# Side-chain replacements in a minibinder against a bacteriophage CI repressor helix-turn-helix domain-containing protein

The target was a bacteriophage CI repressor helix-turn-helix domain-containing protein from Pseudomonadota.

Target sequence: MKPNQISLPLEVRPEEVMRKQSLGSAIELCAELGGYALDKTLQQELEVDKAQFSRWQSGTEGIVWPKFVRLMELCGNDAPLLWMLHQRGYDLHSIRRRETETERENRLLREENAALRRVLSGAATA

Starting binder sequence: SKEVAQEFRDELGDLLEEFKEFSKSNDLDDEEVKEEIEEYAEEFMELIEEYKSSDDPEEKGELFPRILLLLFQLQSFIRSAKEQ

Backbone model:
């Protein structure tokens, strides 16, 4: 699945994350959900070779924060972050991203449009 | 947030003690490993101080996952060193 396709959900199911036993396996899940499993395109975008990426997945080398952020951006999901939060006792079903100002405005506009449609539908029925 | 920062400090302390006891029990004298752990610990403490001193929820939200990543990496590094 490529990041430029919007027809598929980008959210990670909590159950998939909770099954992972390590940060490295959550990094592997992140790449898989982003459509990059075994894909050197992701490695090229992250500016790492196969060996280093493999060491991140096995946990024998730590991924640095800038690469960690870039990984999640490229893959379009936060699986490794959610894994860490789960390990700290957070309930993954309660976690949500904050809305951007644009996303909030779009939601409010959709709610306004839905309310208007209900009024118009009620008037047409009457 | 002061409680969260203290929890992180306690976890760091536990990890460093774990490594110190292992090093003493096995007469380990690897300066390169000790320096690397000190670098992780210094960065960890810097992030915790930034977290504690910030009044901006967005800044705290960005720092928290960085602190977590470093914590899990330090833990993994110390545990790997013990297995050698």
């Amino acid at each position: 699945m490529k990041p430029n396709q919007i027809s598929l959900p980008l959210e990670v199911r909590p159950e998939e994350v909770m099954r992972k036993q390590s940060l490295g396996s959550a990094i592997e899940l992140c790449a898989e959900l982003g459509g990059y499993a075994l894909d050197k395109t992701l490695q090229q975008e992250l500016e790492v070779d196969k060996a280093q990426f493999s060491r991140w997945q096995s946990g024998t080398e730590g991924i640095v924060w800038p690469k960690f952020v870039r990984l999640m951006e490229l893959c379009g999901n936060d699986a490794p972050l959610l894994w860490m939060l789960h390990q700290r006792g957070y309930d993954l079903h309660s976690i949500r991203r904050r809305e951007t100002e644009t996303e909030r405005e779009n939601r409010l506009l959709r709610e306004e449009n839905a309310a208007l449609r209900r009024v118009l539908s009620g008037a047409a029925t009457a | 947030s002061k409680e969260v920062a203290q929890e992180f400090r306690d976890e760091l302390g536990d990890l460093l003690e774990e490594f110190k006891e292992f090093s003493k029990s096995n007469d380990l004298d690897d300066e390169e490993v000790k320096e690397e752990i000190e670098e992780y610990a210094e960065e960890f403490m810097e992030l915790i101080e930034e977290y504690k001193s910030s009044d901006d929820p967005e800044e705290k939200g960005e720092l928290f996952p960085r602190i977590l990543l470093l914590l899990f990496q330090l833990q993994s590094f110390i545990r790997s060193a013990k297995e050698q």

All structures and binding outcomes described here were predicted computationally, and none was measured.

## 1. Positions 68, 69, 71 and 73

As a variant of the starting design, the candidate with tyrosine in place of Leu68, tryptophan in place of Leu69, glutamine in place of Leu71 and threonine in place of Gln73 was predicted to bind far more weakly. All four positions lay on the binder's third helix. Leu68 had rested against target Met84 and Arg88, and Leu69 against target Trp65, Phe68 and Met84. Leu71 had only grazed the target, while Gln73 had hydrogen-bonded to the backbone of target Ile63. No reliable complex emerged. The larger rings may have crowded the hydrophobic patch, but no single replacement could be blamed.

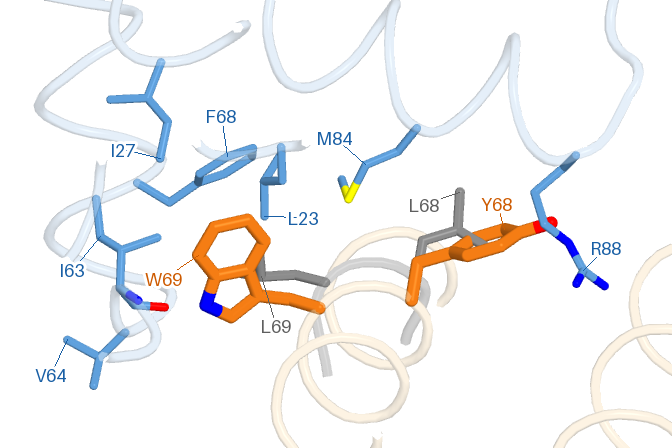
Tryptophan at 69 and tyrosine at 68 are overlaid on the earlier pose near target Phe68, Met84 and Arg88, with old side chains gray, new ones orange and target residues blue. Here and below, any dashes link polar atoms that lie close in one sampled model; only those that persist from model to model count as bonds in the text.

## 2. Positions 11, 58, 62 and 72

Applied to the starting binder, isoleucine in place of Glu11, aspartate in place of Glu58, arginine in place of Glu62 and tyrosine in place of Phe72 were predicted to be highly detrimental to binding. Glu11, on the first helix, had formed a salt bridge with target Arg88, which isoleucine cannot make. Phe72 had lain against target Trp83, Met84 and Gln87, where an added hydroxyl might fit poorly. The other two residues had made little or no contact. The candidate could not be placed confidently, leaving these explanations tentative.

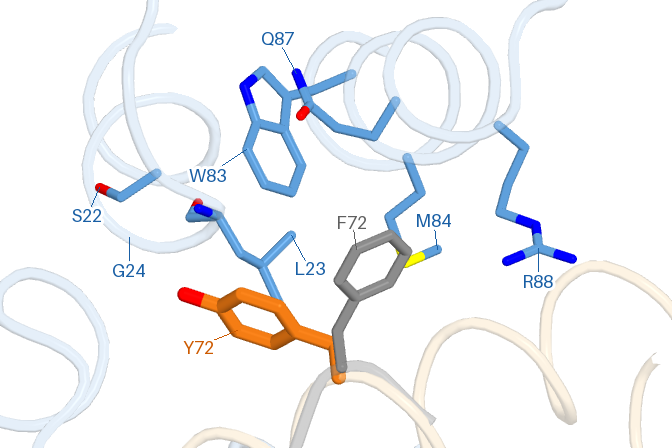
Tyrosine in place of Phe72 is overlaid on the earlier pose near target Trp83, Met84 and Gln87.

## 3. Positions 66 and 73

With lysine in place of Arg66 and glutamate in place of Gln73, the binder's hold on the target was expected to loosen greatly. Arg66 had leaned on target Trp65, and Gln73 had met target Gly62 and the Ile63 backbone. Glutamate lacks the amide hydrogens of glutamine and would put a charge against that loop. This was a plausible cause, although the lysine was not tested separately and no dependable pose was obtained.

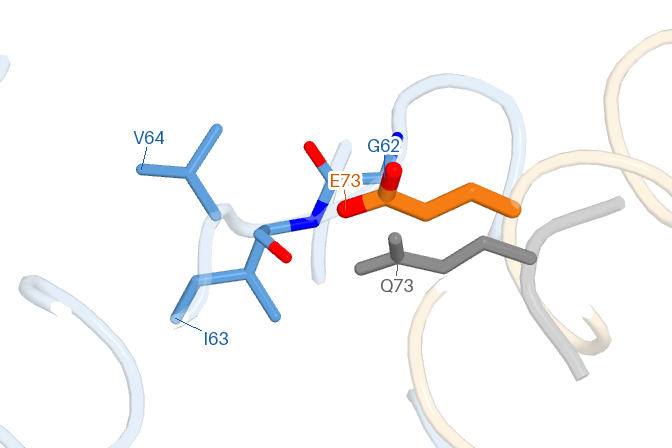
Glutamate in place of Gln73 is overlaid on the earlier pose beside target Gly62, Ile63 and Val64.

## 4. Position 73

With asparagine in place of Gln73, predicted affinity went up. The shorter amide kept both the contact with target Gly62 and the hydrogen bond to the Ile63 backbone. In addition, binder Leu69 now reached target Ile63, and binder Ser76 settled against target Gly59. Removing one methylene group apparently let the helix sit more snugly against the loop. This candidate became the best design so far.

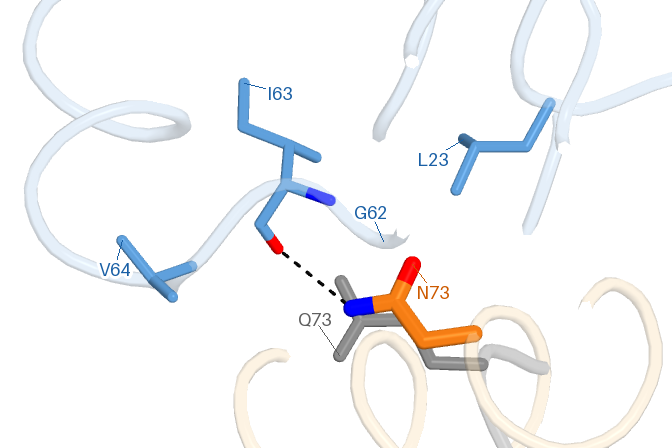
Asparagine in place of Gln73 is shown with target Leu23, Gly62, Ile63 and Val64.

## 5. Positions 64 and 65

For the binder in complex with the target, leucine in place of Phe64 and alanine in place of Pro65 made a roughly affinity-neutral change in the prediction. Leucine gave up most of the contact with target Tyr90, while alanine touched target Trp65 as proline had. Binder Glu58 gained a salt bridge with target Arg98, and binder Glu62 met target Trp65. Losses and gains may have balanced, and the pair was not kept.

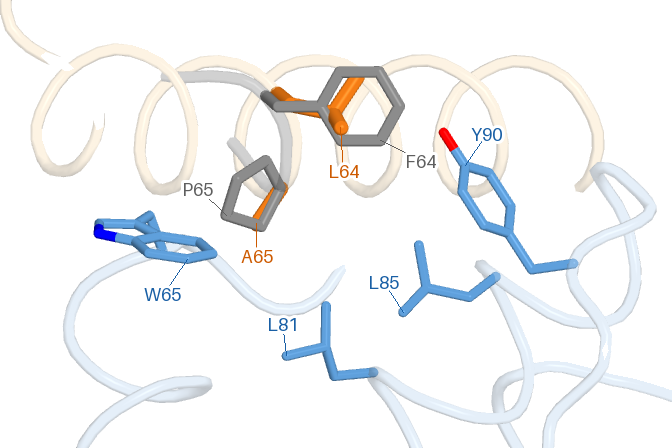
Alanine at 65 and leucine at 64 are shown with target Trp65, Leu81, Leu85 and Tyr90.

## 6. Position 69

As a result of placing isoleucine at the position of Leu69, computed affinity decreased sharply from that of the best design so far. Isoleucine touched the same target residues, Ile63, Trp65, Phe68 and Met84, but binder Ser76 lost its contact with target Gly59. Branching nearer the backbone may have altered how the helix was seated, although the contacts hardly explained so large a fall. Leucine was retained.

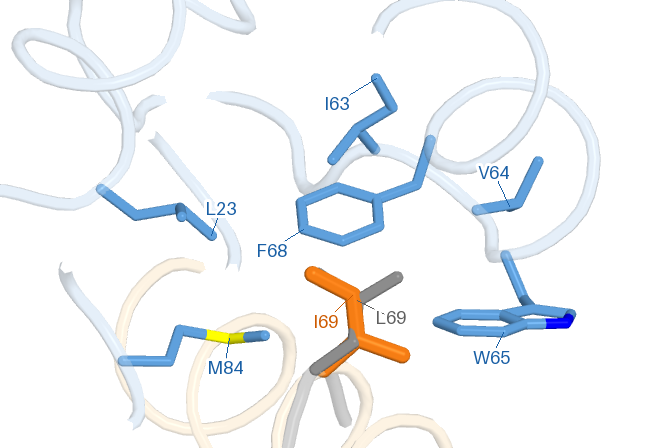
Isoleucine in place of Leu69 is shown among target Ile63, Trp65, Phe68 and Met84.

## 7. Position 73

As a variant of the best design so far, the candidate with histidine in place of Asn73 was predicted to be a much weaker binder. Histidine preserved the contact with target Gly62 and the hydrogen bond to the Ile63 backbone. However, the contacts that had arrived with asparagine, binder Leu69 with target Ile63 and binder Ser76 with target Gly59, disappeared. The hydrogen bond alone thus seemed insufficient, and the bulkier ring probably prevented a close fit.

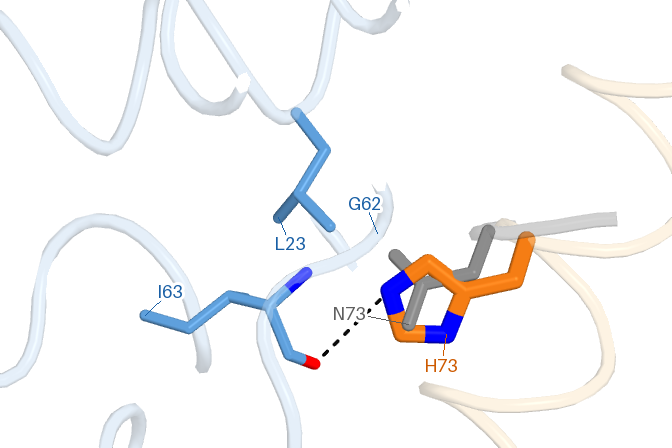
Histidine in place of Asn73 is shown with target Leu23, Gly62 and Ile63.

## 8. Positions 40, 64, 68 and 72

Applied together, leucine in place of Tyr40, leucine in place of Phe64, valine in place of Leu68 and glutamine in place of Phe72 were predicted to be severely detrimental to binding. Tyr40, on the second helix, had only brushed target Gly62, and leucine at 64 had been tolerated in candidate 5. Suspicion therefore fell mainly on the smaller valine and the polar glutamine, which would withdraw hydrophobic surface from around target Met84. No credible pose was available to confirm this.

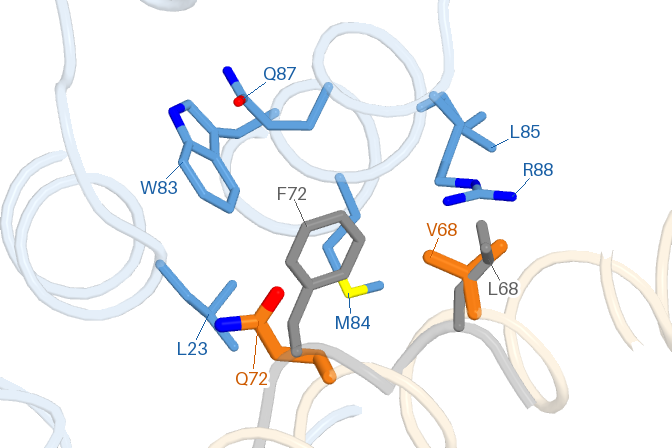
Glutamine at 72 and valine at 68 are shown with target Trp83, Met84, Gln87 and Arg88.

## 9. Positions 69 and 76

With isoleucine in place of Leu69 and threonine in place of Ser76, the binder's hold was expected to stay about the same. The pose shifted: isoleucine kept target Trp65, Phe68 and Met84 but not Ile63, and residue 76 moved from target Gly59 to Glu61. Binder Glu18 and Glu58 formed salt bridges with target Arg88 and Lys2, respectively, and binder Phe64 reached target Leu85. Threonine thus appeared to offset the penalty seen with isoleucine alone, perhaps by permitting a different seating. Neither replacement was carried forward.

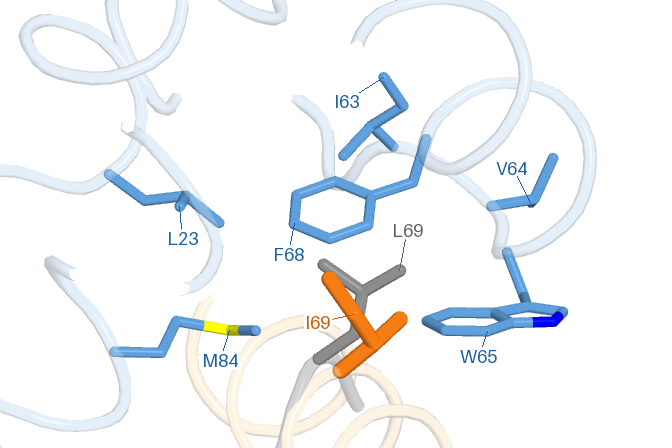
Isoleucine in place of Leu69 is shown with target Leu23, Trp65, Phe68 and Met84.

## 10. Positions 65 and 76

With phenylalanine in place of Pro65 and aspartate in place of Ser76, modelled affinity went up. Proline had touched only target Trp65, whereas the aromatic ring also reached Leu81 and Leu85. Aspartate stayed against target Gly59 and added hydrogen bonds to the backbone of Leu23 and Gly24, at the start of a target helix, where free amide groups suit a carboxylate. Binder Asp76 and Phe72 also touched target Leu23, and binder Glu62 met target Trp65. Either replacement could have contributed, and both entered the best design so far.

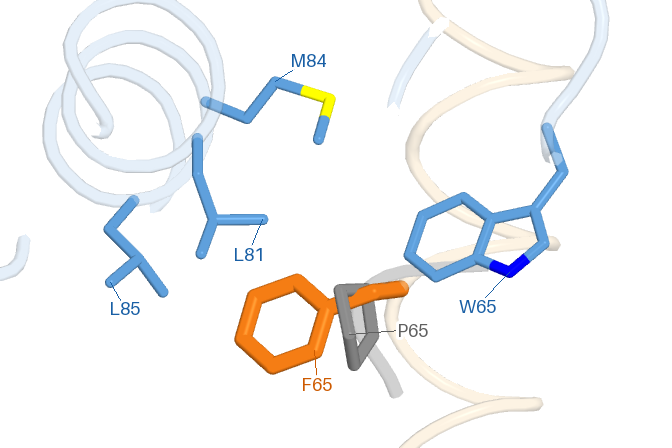
Phenylalanine in place of Pro65 is shown with target Trp65, Leu81, Met84 and Leu85.

## 11. Positions 12 and 66

Within the complex, methionine in place of Leu12 and glutamine in place of Arg66 were computed to leave affinity essentially unchanged. Residue 12, on the first helix, made no consistent target contact in either form. Glutamine lay against target Trp65 as arginine had, suggesting that a positive charge was unnecessary there. Binder Glu62 gained a hydrogen bond to target Trp65, and binder Leu15 and Glu18 engaged target Arg88, without evident benefit. The best design so far stood.

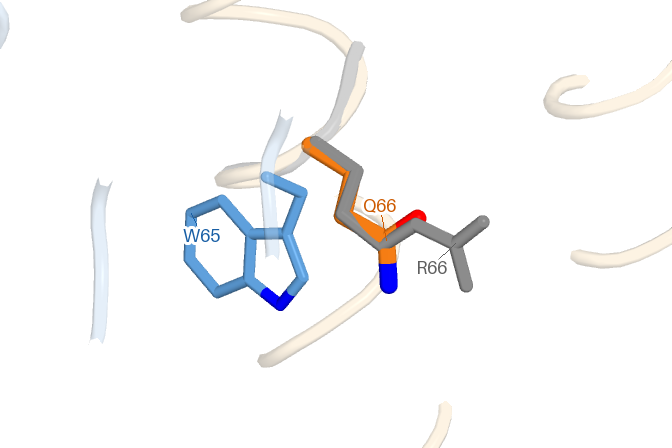
Glutamine in place of Arg66 is shown beside target Trp65.

## 12. Positions 21 and 44

When alanine was put in place of Glu21 and histidine in place of Phe44, predicted affinity held about level. Neither position, on the first and second helices respectively, had a persistent contact with the target before or after. The result was consistent with their lying outside the interface, and the replacements were set aside.

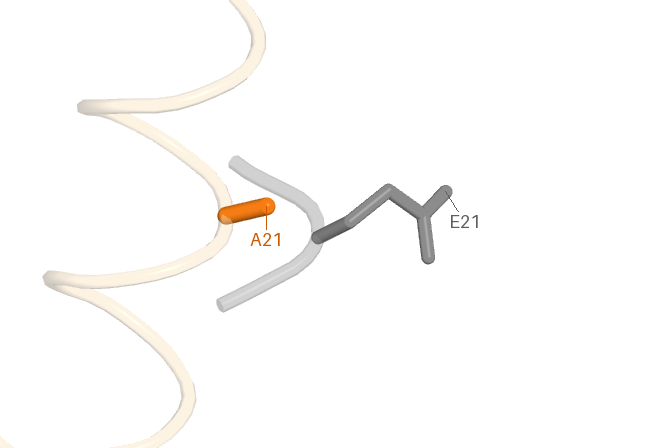
Alanine in place of Glu21 is shown, with no target residue near enough to be drawn.

## 13. Positions 12, 45, 66 and 70

The candidate with methionine in place of Leu12, aspartate in place of Met45, glutamine in place of Arg66 and valine in place of Leu70 was predicted to bind more strongly than the best design so far. Of these residues only Gln66 steadily touched the target, at Trp65, and the hydrogen bond from binder Glu62 to that tryptophan reappeared. Because the replacements at 12 and 66 had been neutral in candidate 11, the gain seemed to require Asp45, Val70 or both. The contacts did not explain it, and an effect on the binder's own helix packing was only a possibility. All four were carried forward.

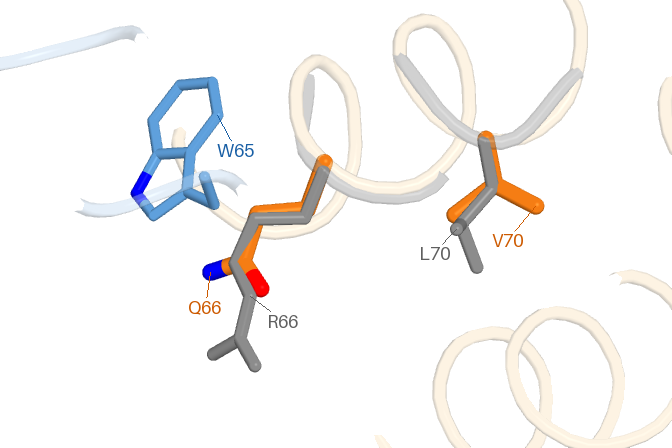
Glutamine at 66 and valine at 70 are shown with target Trp65.

## 14. Positions 65 and 80

Applied to this new binder, leucine in place of Phe65 and alanine in place of Ser80 were predicted to be detrimental to binding. Leucine still met target Trp65 and Leu81 but no longer Leu85, while alanine kept the contact of serine with target Thr60. The pose shifted, and binder Phe8 parted from target Arg88. Poorer filling of the hydrophobic patch was a likely cause, though the two replacements were not separated. Neither was kept.

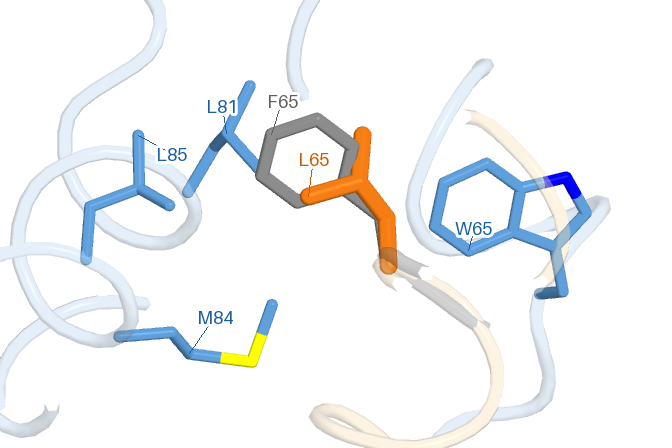
Leucine in place of Phe65 is shown with target Trp65, Leu81, Met84 and Leu85.

## 15. Positions 66 and 68

With phenylalanine in place of Gln66 and glutamine in place of Leu68, the binder's hold was expected to loosen drastically. Gln66 had bordered target Trp65, and Leu68 had covered target Met84 and Arg88. A polar amide would be a poor partner for the methionine, and the new ring might have crowded the tryptophan. The modelling gave no trustworthy complex in which to distinguish these effects.

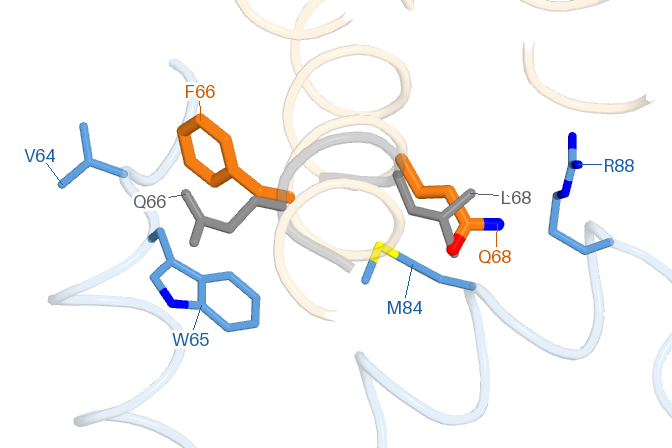
Glutamine at 68 and phenylalanine at 66 are overlaid on the earlier pose near target Trp65, Met84 and Arg88.

## 16. Positions 8, 66, 69 and 73

With tryptophan in place of Phe8, phenylalanine in place of both Gln66 and Leu69, and histidine in place of Asn73, predicted affinity went down steeply. Trp8 scarcely reached target Arg88, against which Phe8 had rested. Phe66 stayed beside target Trp65, Phe69 traded target Met84 for Leu23, and His73 lacked the hydrogen bond to the target's Ile63 backbone. Binder Tyr40 lost its hydrogen bond to the backbone of target Gly62, and binder Glu62 let go of target Trp65. The added bulk probably disrupted a close fit, with histidine already shown to be unfavorable alone.

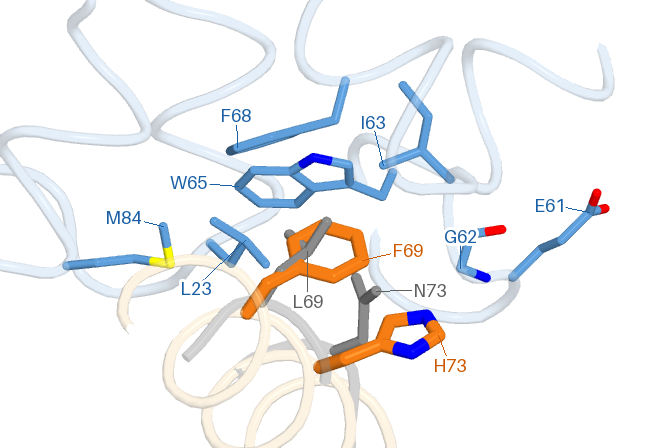
Phenylalanine at 69 and histidine at 73 are shown with target Leu23, Gly62, Ile63, Trp65, Phe68 and Met84.

## The final design and what the target favored

Candidate 13 was the best design overall, with a confidently modelled interface and far stronger predicted binding than the starting design. It differed from the start by Met12, Asp45, Phe65, Gln66, Val70, Asn73 and Asp76.

Final binder sequence: SKEVAQEFRDEMGDLLEEFKEFSKSNDLDDEEVKEEIEEYAEEFDELIEEYKSSDDPEEKGELFFQILLVLFNLQDFIRSAKEQ

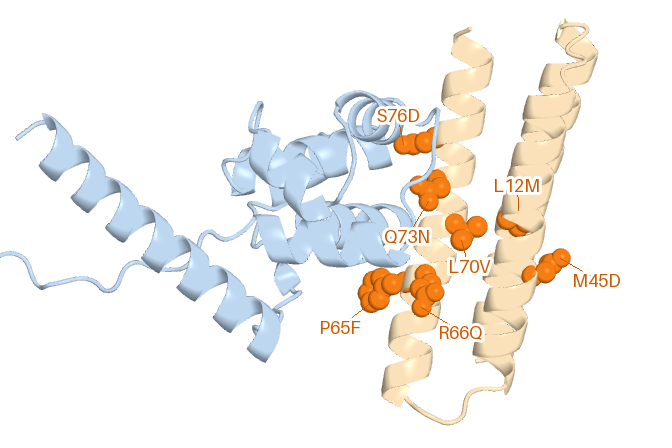
The final complex is shown with the target pale blue, the binder pale orange and the side chains that differ from the start as orange spheres.

The predictions favored a hydrophobic face on the binder's third helix. Phe65 spanned target Trp65, Leu81 and Leu85, while Leu69 sat among target Ile63, Trp65, Phe68 and Met84. Leu68 and Phe72 flanked target Met84, with Phe72 extending to Leu23, Trp83 and Gln87. Further along the helix, short polar side chains were favored against the target backbone: asparagine at 73 for Ile63, and aspartate at 76 for Leu23 and Gly24.

At the margins, binder Glu7 and Glu11 formed salt bridges with target Arg88, and Phe8 lay against it. Binder Glu62 and Tyr40 hydrogen-bonded to target Trp65 and the Gly62 backbone, respectively, while binder Phe77 and Ser80 met target Thr60. Position 66 accepted either arginine or glutamine.

The predictions argued most directly against histidine at 73, and against isoleucine at 69 unless threonine at 76 accompanied it. Leucine at 65, aromatic residues at 66 or 69, and every replacement tried at 68 or 72 also appeared only in candidates with weaker predicted binding, though always alongside other changes.